The surface this nanobody covered on arginyl-tRNA synthetase from Altibacter consisted of a strand, the lysine-rich loop following it, and a neighboring helix with exposed leucines. All the complexes were models, and the binding outcomes were predicted from them rather than measured.

Target sequence, possibly one domain of the enzyme: MILNVSYNNKAITKQIDEELGKPFTLKERIKQQGIGSPRLVITDCSLHLHNLLILDSNRNVCNIELRPKGIIVGFRSLLESYALVIPFYKLVLYKGKAEEYSVYRDDYYVKVLARSKDTAIHAFMLKVLNAKAKALPTRLEDP

Starting nanobody: QVQLQESGGGLVQAGGSLRLSCAASGNIFILDFGGWYRQAPGKEREFVAAILGEDIEIYADSVKGRFTISRDNAKNTVYLQMNSLKPEDTAVYYCASFSKGYWGQGTQVTVSS

Structure prediction before any mutation:
Amino acid sequence: MILNVSYNNKAITKQIDEELGKPFTLKERIKQQGIGSPRLVITDCSLHLHNLLILDSNRNVCNIELRPKGIIVGFRSLLESYALVIPFYKLVLYKGKAEEYSVYRDDYYVKVLARSKDTAIHAFMLKVLNAKAKALPTRLEDP
Amino acid sequence: QVQLQESGGGLVQAGGSLRLSCAASGNIFILDFGGWYRQAPGKEREFVAAILGEDIEIYADSVKGRFTISRDNAKNTVYLQMNSLKPEDTAVYYCASFSKGYWGQGTQVTVSS
Repeated sequence: MILNVSYNNKAITKQIDEELGKPFTLKERIKQQGIGSPRLVITDCSLHLHNLLILDSNRNVCNIELRPKGIIVGFRSLLESYALVIPFYKLVLYKGKAEEYSVYRDDYYVKVLARSKDTAIHAFMLKVLNAKAKALPTRLEDP
Repeated sequence: QVQLQESGGGLVQAGGSLRLSCAASGNIFILDFGGWYRQAPGKEREFVAAILGEDIEIYADSVKGRFTISRDNAKNTVYLQMNSLKPEDTAVYYCASFSKGYWGQGTQVTVSS
């Protein structure tokens, strides 16, 4: 689900807060040593994101923000800001042999460059995985 | 559904070594984000080590230089080699597959003086 977040629309903010929880407080952000990723270079994405990004030929970049119940993948096109909203229960984060991370919500996805030396990116992705693990129930469901 | 099974815990003297194993079983096995956590009595679960993809190793500062995470793709197993163990390392150790959101039941590690 991609939302236009350029204009501080209260209904959009409420929708995001209901799905992902409210933004972390300043104390919580300091305790976590930040809640945002470095700038991420997009290497591939699903069609809906592609159609927005192709309108702005300057660069394909995004960032990821952590929320109590999920993440926001933020990107810009033509001076407008967009958010791909991903609750932890729908988040699939994948890292194979390629130097990239793949981030999915259903049919929406983005793949971002992550070379071995990009230690800040790897640390942030681990922070996402830790947050997802903490947000899940302590018991694991068996079949 | 995939189940994770830890093994290799036990009682060991300070300065000793243990090797933990985490094997996945079931129809589908993915260890792209295999990781280890630990929880001592009365404390929050804390991160120990993770291996992301094939070669990205991340360690908590408290274990750097003493612990080594590795994986054997042929056996669908992630290992945690623990050297120079300290009493502070005493905890239940859990493995996780973060890409699938599965956790193991835990294995007890006790380090005596």

Numbering runs sequentially along each chain, not by an antibody scheme. At the start, the binder's CDR1 lay against the target's strand at Leu93 and Tyr94, while CDR2 and some framework residues covered the helix around His122, Leu126 and Asn130. Every mutation was in the binder, and each mutant was built on and compared with the current lead, initially this starting sequence.

The first mutant changed isoleucine 56 to leucine in CDR2, and the modelled interaction got much weaker. The isoleucine had rested against the target's Ser116 and His122. Leucine only moves a side-chain branch, but the mutant could not be placed reliably, leaving no contacts to explain the drop.

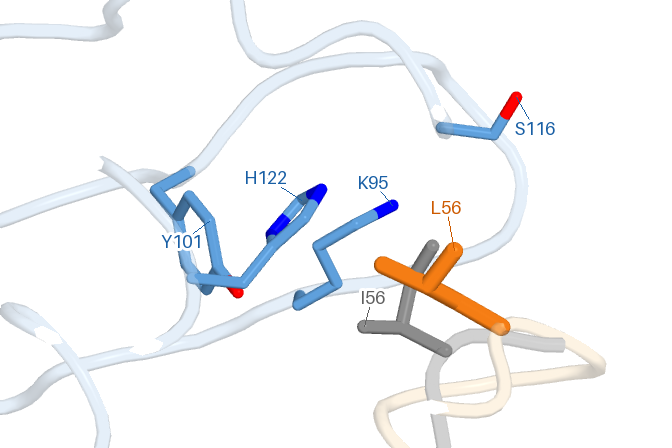
Isoleucine 56 to leucine near target Ser116 and His122, with the old side chain gray, the new one orange and target residues blue. Here and below, any dashes link polar atoms that lie close in one sampled model; only those that persist from model to model count as bonds in the text.

Combining phenylalanine 33 to tyrosine (CDR1), isoleucine 58 to valine (CDR2) and glycine 101 to methionine (CDR3) was predicted to weaken binding. Phe33 had lain among the target's Leu93, Tyr94, Lys95, Tyr101 and Leu129, Ile58 against His122 and Leu126, and Gly101 had only grazed Leu140. With no trustworthy model, no single mutation could be blamed.

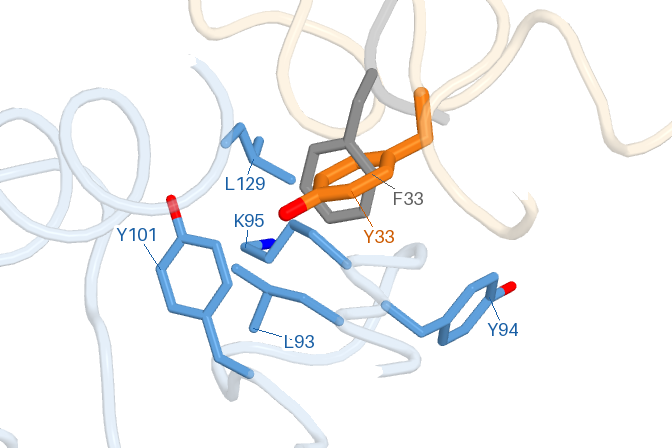
Phenylalanine 33 to tyrosine among target Leu93, Tyr94, Lys95, Tyr101 and Leu129.

Phenylalanine 33 to isoleucine, with leucine 52 to phenylalanine and isoleucine 58 to phenylalanine in CDR2, gave a predicted gain and became the current lead. The smaller Ile33 kept the target's Leu93, Lys95 and Leu129. Where Leu52 had made only glancing contact, Phe52 settled against Tyr101, Met125, Leu126 and Leu129, and Phe58 extended its position's reach to Ala123. Broad rings plausibly covered this greasy helix face better, although the three mutations shared the credit.

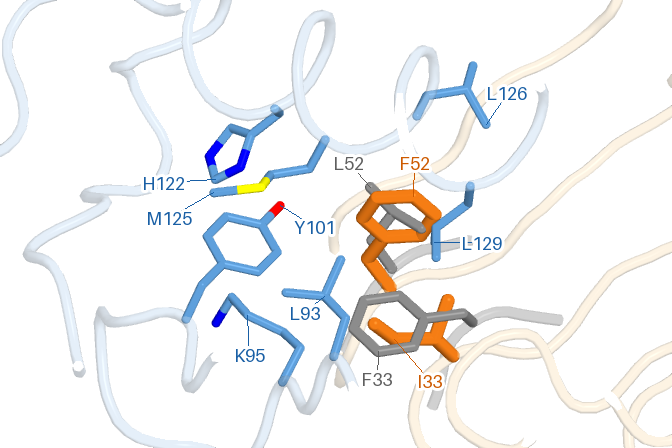
Phenylalanine 33 to isoleucine and leucine 52 to phenylalanine, with target Leu93, Tyr101, Met125, Leu126 and Leu129.

Aspartate 55 to glutamate (CDR2) plus phenylalanine 98 to leucine (CDR3) was computed to be favorable, and both were carried forward. Position 55 still only brushed the target's Ser116, and position 98 still met Leu129. Elsewhere, the binder's Asp32 and Phe52 gained contact with target Lys95, and Asp32 hydrogen bonded to the Gly96 backbone, while the framework lost some helix contact. The binder may have seated closer to the loop.

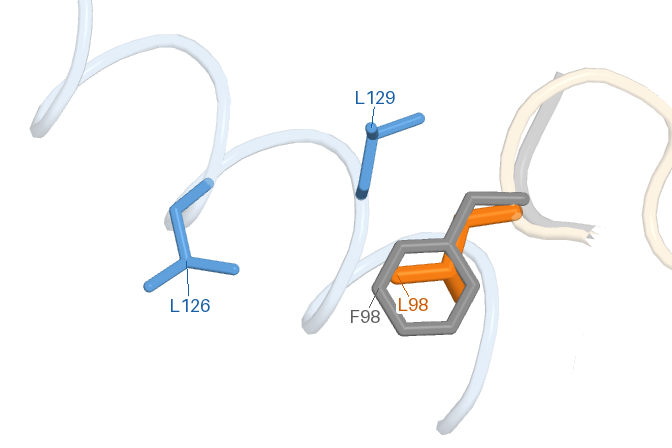
Phenylalanine 98 to leucine beside target Leu126 and Leu129.

With phenylalanine 29 to tryptophan (CDR1) and isoleucine 56 to leucine, the modelled interaction got weaker. The larger ring hardly reached the target's Tyr94, which Phe29 had leaned on, and Leu56 kept His122 but lost Ser116. The binder's Asp32 also lost its bond to Gly96. Both results with Leu56 suggested that isoleucine's shape fitted better, though tryptophan could have contributed here.

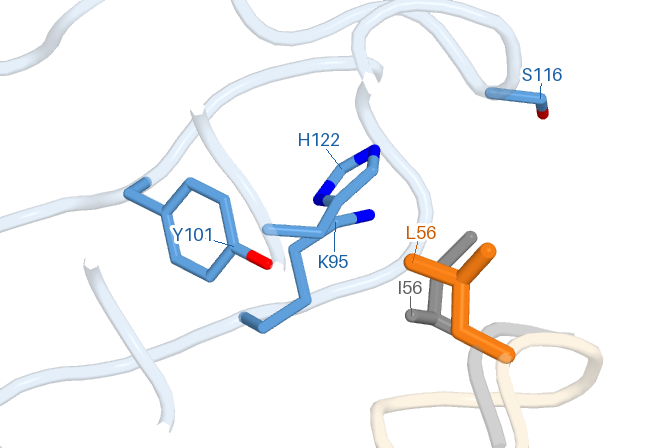
Isoleucine 56 to leucine, with target Lys95, Tyr101, Ser116 and His122.

Phenylalanine 29 to leucine left predicted binding about the same, so the current lead stood. Leucine still rested on the target's Tyr94, suggesting that this contact did not require an aromatic ring.

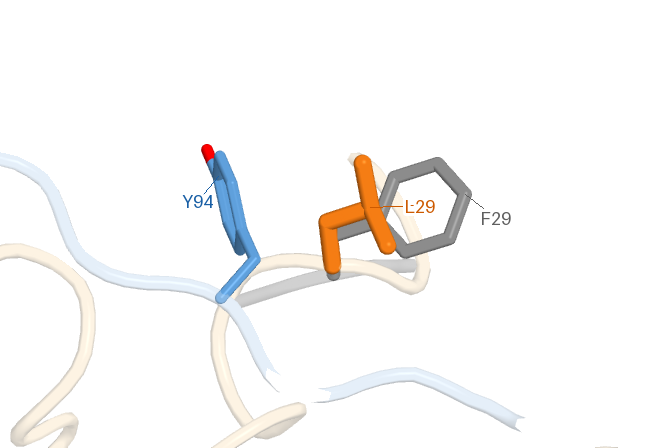
Phenylalanine 29 to leucine next to target Tyr94.

A predicted loss followed isoleucine 33 to valine with tyrosine 102 to valine (CDR3). Ile33 had spanned the target's Leu93, Tyr94, Lys95 and Leu129, but valine reached only Leu129. The binder shifted, and its Asp32 and Ser99 lost hydrogen bonds to the target backbone. Position 102 had no consistent contact either way, so the shorter residue 33 was the likelier cause.

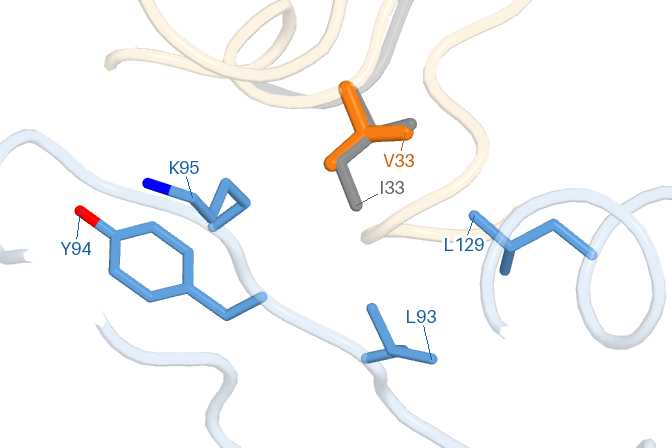
Isoleucine 33 to valine, with target Leu93, Tyr94, Lys95 and Leu129.

Aspartate 32 to glutamate in CDR1 was computed to be unfavorable. Aspartate had hydrogen bonded to the backbone of the target's Lys95 and Gly96, whereas glutamate kept only the contact with Tyr94. The binder's Ser99 also lost a bond to Leu93. As the charge was unchanged, the extra methylene probably made the side chain too long for the loop.

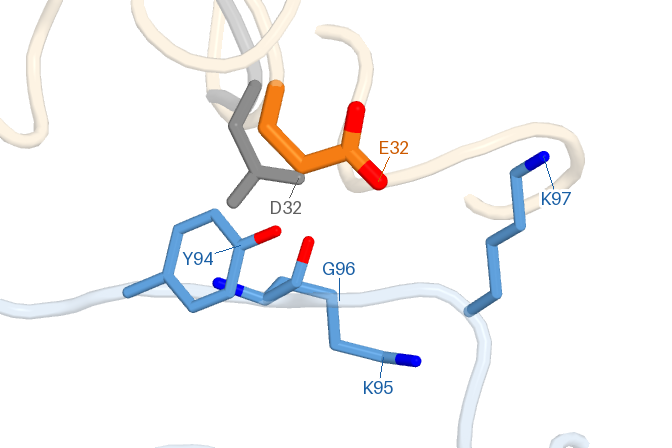
Aspartate 32 to glutamate beside target Tyr94, Lys95, Gly96 and Lys97.

Changing aspartate 32 to asparagine made little predicted difference and was not kept. The similarly sized amide retained the target's Tyr94 and the bond to the Lys95 backbone, though not the one to Gly96. Length seemed to matter more than charge here.

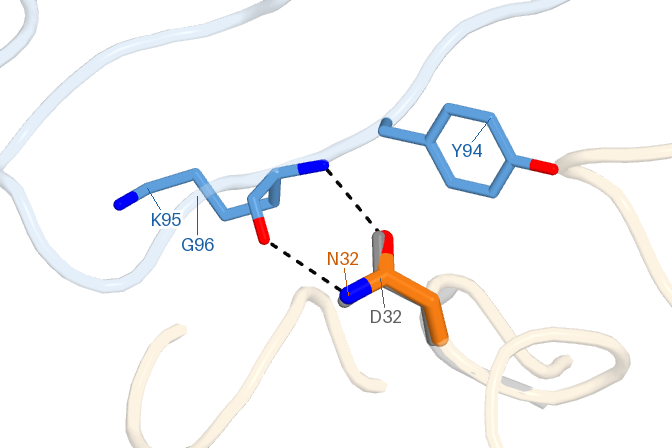
Aspartate 32 to asparagine beside target Tyr94, Lys95 and Gly96.

Isoleucine 33 to leucine was computed to be roughly neutral, and isoleucine stayed. Leucine gave up the target's Tyr94 and Lys95 but, unlike valine, still bridged Leu93 on the strand and Leu129 on the helix, which may have been the essential job.

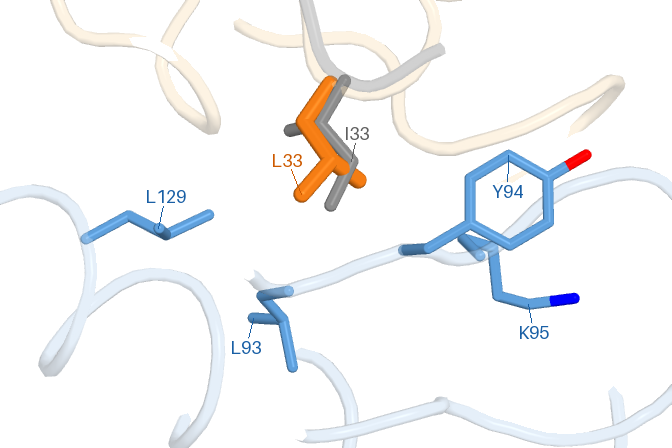
Isoleucine 33 to leucine between target Leu93 and Leu129.

Lysine 100 to glutamate in CDR3 was predicted to strengthen binding, making this mutant the current lead. Lysine had lain against the target's Val92, while glutamate rested on Tyr94 and hydrogen bonded to it. A carboxylate is a good acceptor for a tyrosine hydroxyl, and it may also have suited the lysine-rich surroundings.

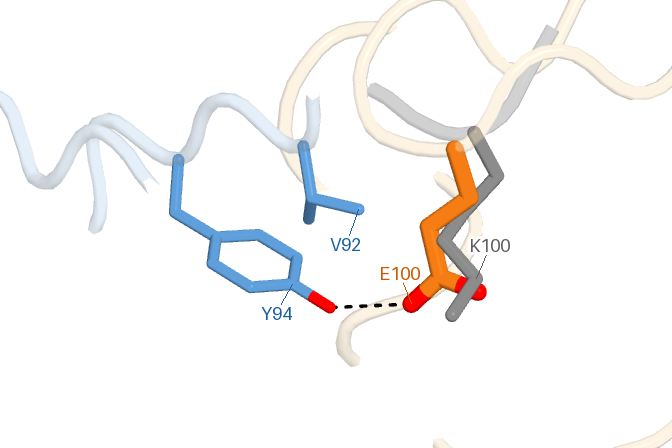
Lysine 100 to glutamate near target Val92 and Tyr94.

Phenylalanine 58 to isoleucine together with glutamate 100 to arginine produced a large predicted loss. Ile58 no longer reached the target's Ala123, and Arg100 found no lasting partner in place of Tyr94. The binder's Asp32 and Ser99 also lost their bonds to Gly96 and Leu93. Both reduced helix coverage and the restored positive charge could have contributed.

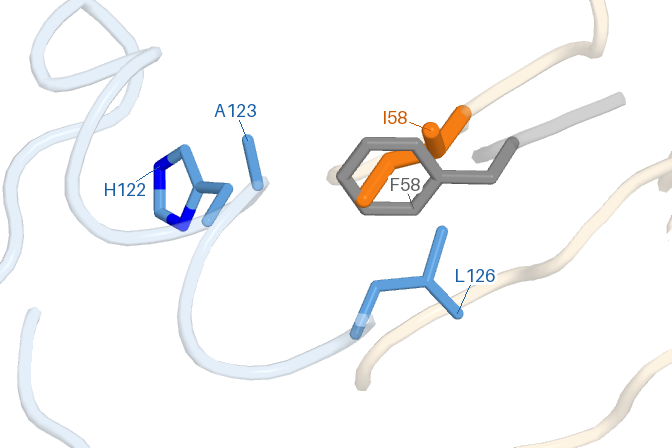
Phenylalanine 58 to isoleucine against target His122, Ala123 and Leu126.

Serine 99 to tyrosine in CDR3 was predicted to weaken binding sharply. Serine had touched the target's Tyr94 and bonded to the Leu93 backbone through both its hydroxyl and its own backbone. The mutant had no dependable docking, but a bulky ring presumably could not fit so close to the strand.

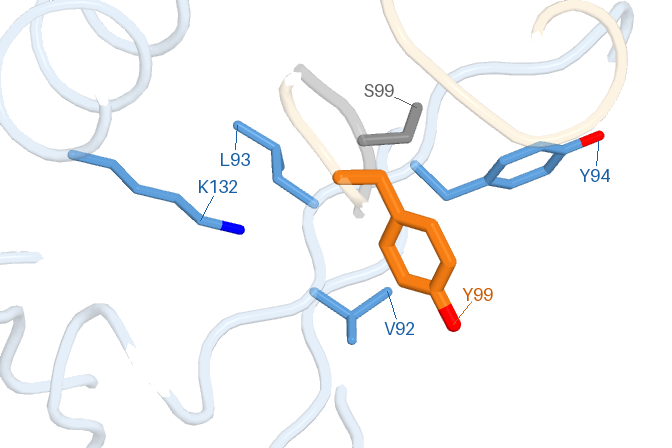
Serine 99 to tyrosine, with target Val92, Leu93, Tyr94 and Lys132.

The modelled interaction got weaker with phenylalanine 29 to tyrosine plus alanine 50 to valine (CDR2). Tyr29 still met the target's Tyr94, and Val50 pressed on Leu126, which alanine had scarcely touched. These contacts did not account for the result.

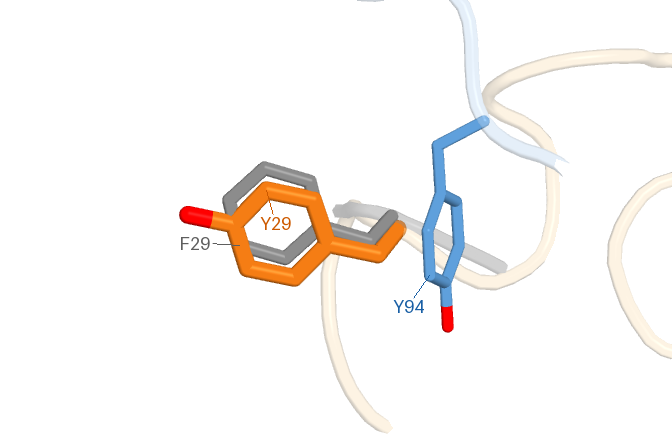
Phenylalanine 29 to tyrosine next to target Tyr94.

Serine 99 to arginine with glycine 101 to arginine was computed to be strongly unfavorable. The arginines made backbone hydrogen bonds to the target's Lys132 and Arg139, respectively, but serine's bonds to Leu93 vanished. The binder moved, and CDR1 lost contacts with Leu93, Tyr94 and Gly96. Bulk at position 99 again looked poorly tolerated, although Arg101 and the added charge may have shared the blame.

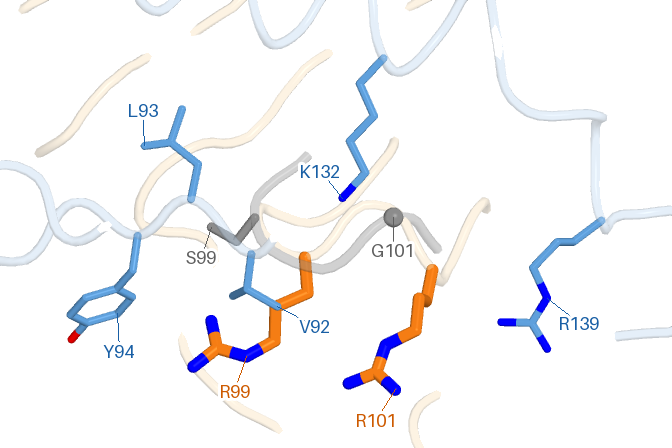
Serine 99 to arginine and glycine 101 to arginine, with target Leu93, Tyr94, Lys132 and Arg139.

The best design overall was the mutant that introduced Glu100, which also carried Ile33, Phe52, Glu55, Phe58 and Leu98. Its interface was confidently modelled, and its predicted binding was far stronger than at the start.

Final nanobody: QVQLQESGGGLVQAGGSLRLSCAASGNIFILDIGGWYRQAPGKEREFVAAIFGEEIEFYADSVKGRFTISRDNAKNTVYLQMNSLKPEDTAVYYCASLSEGYWGQGTQVTVSS

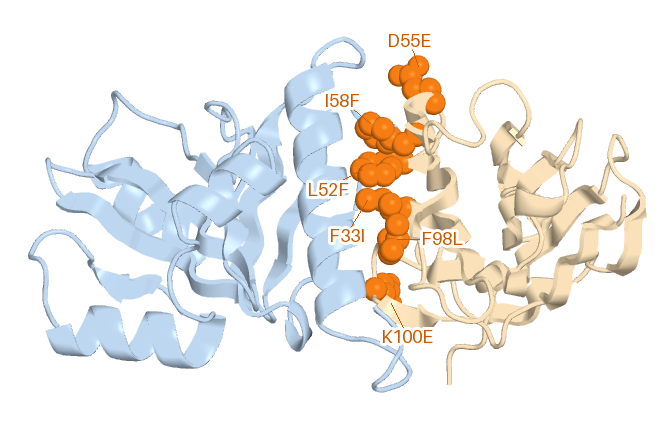
The final complex, with the target pale blue, the binder pale orange and side chains differing from the start as orange spheres.

The predictions favored nonpolar cover over the target's helix: phenylalanines at binder positions 52 and 58 around Leu126, isoleucine at 56 beside His122, leucine at 98 on Leu129, and isoleucine or leucine at 33 bridging Leu93 and Leu129. Along the target's strand and loop, they favored well-fitted polar groups: serine at 99 on the Leu93 backbone, aspartate or asparagine at 32 on the Lys95 backbone, and glutamate at 100 on Tyr94, with phenylalanine or leucine at 29 alongside.

They argued against leucine at 56, a longer side chain at 32 and bulk at 99. On the less certain evidence of combined mutations, they also disfavored valine at 33 and arginines in CDR3.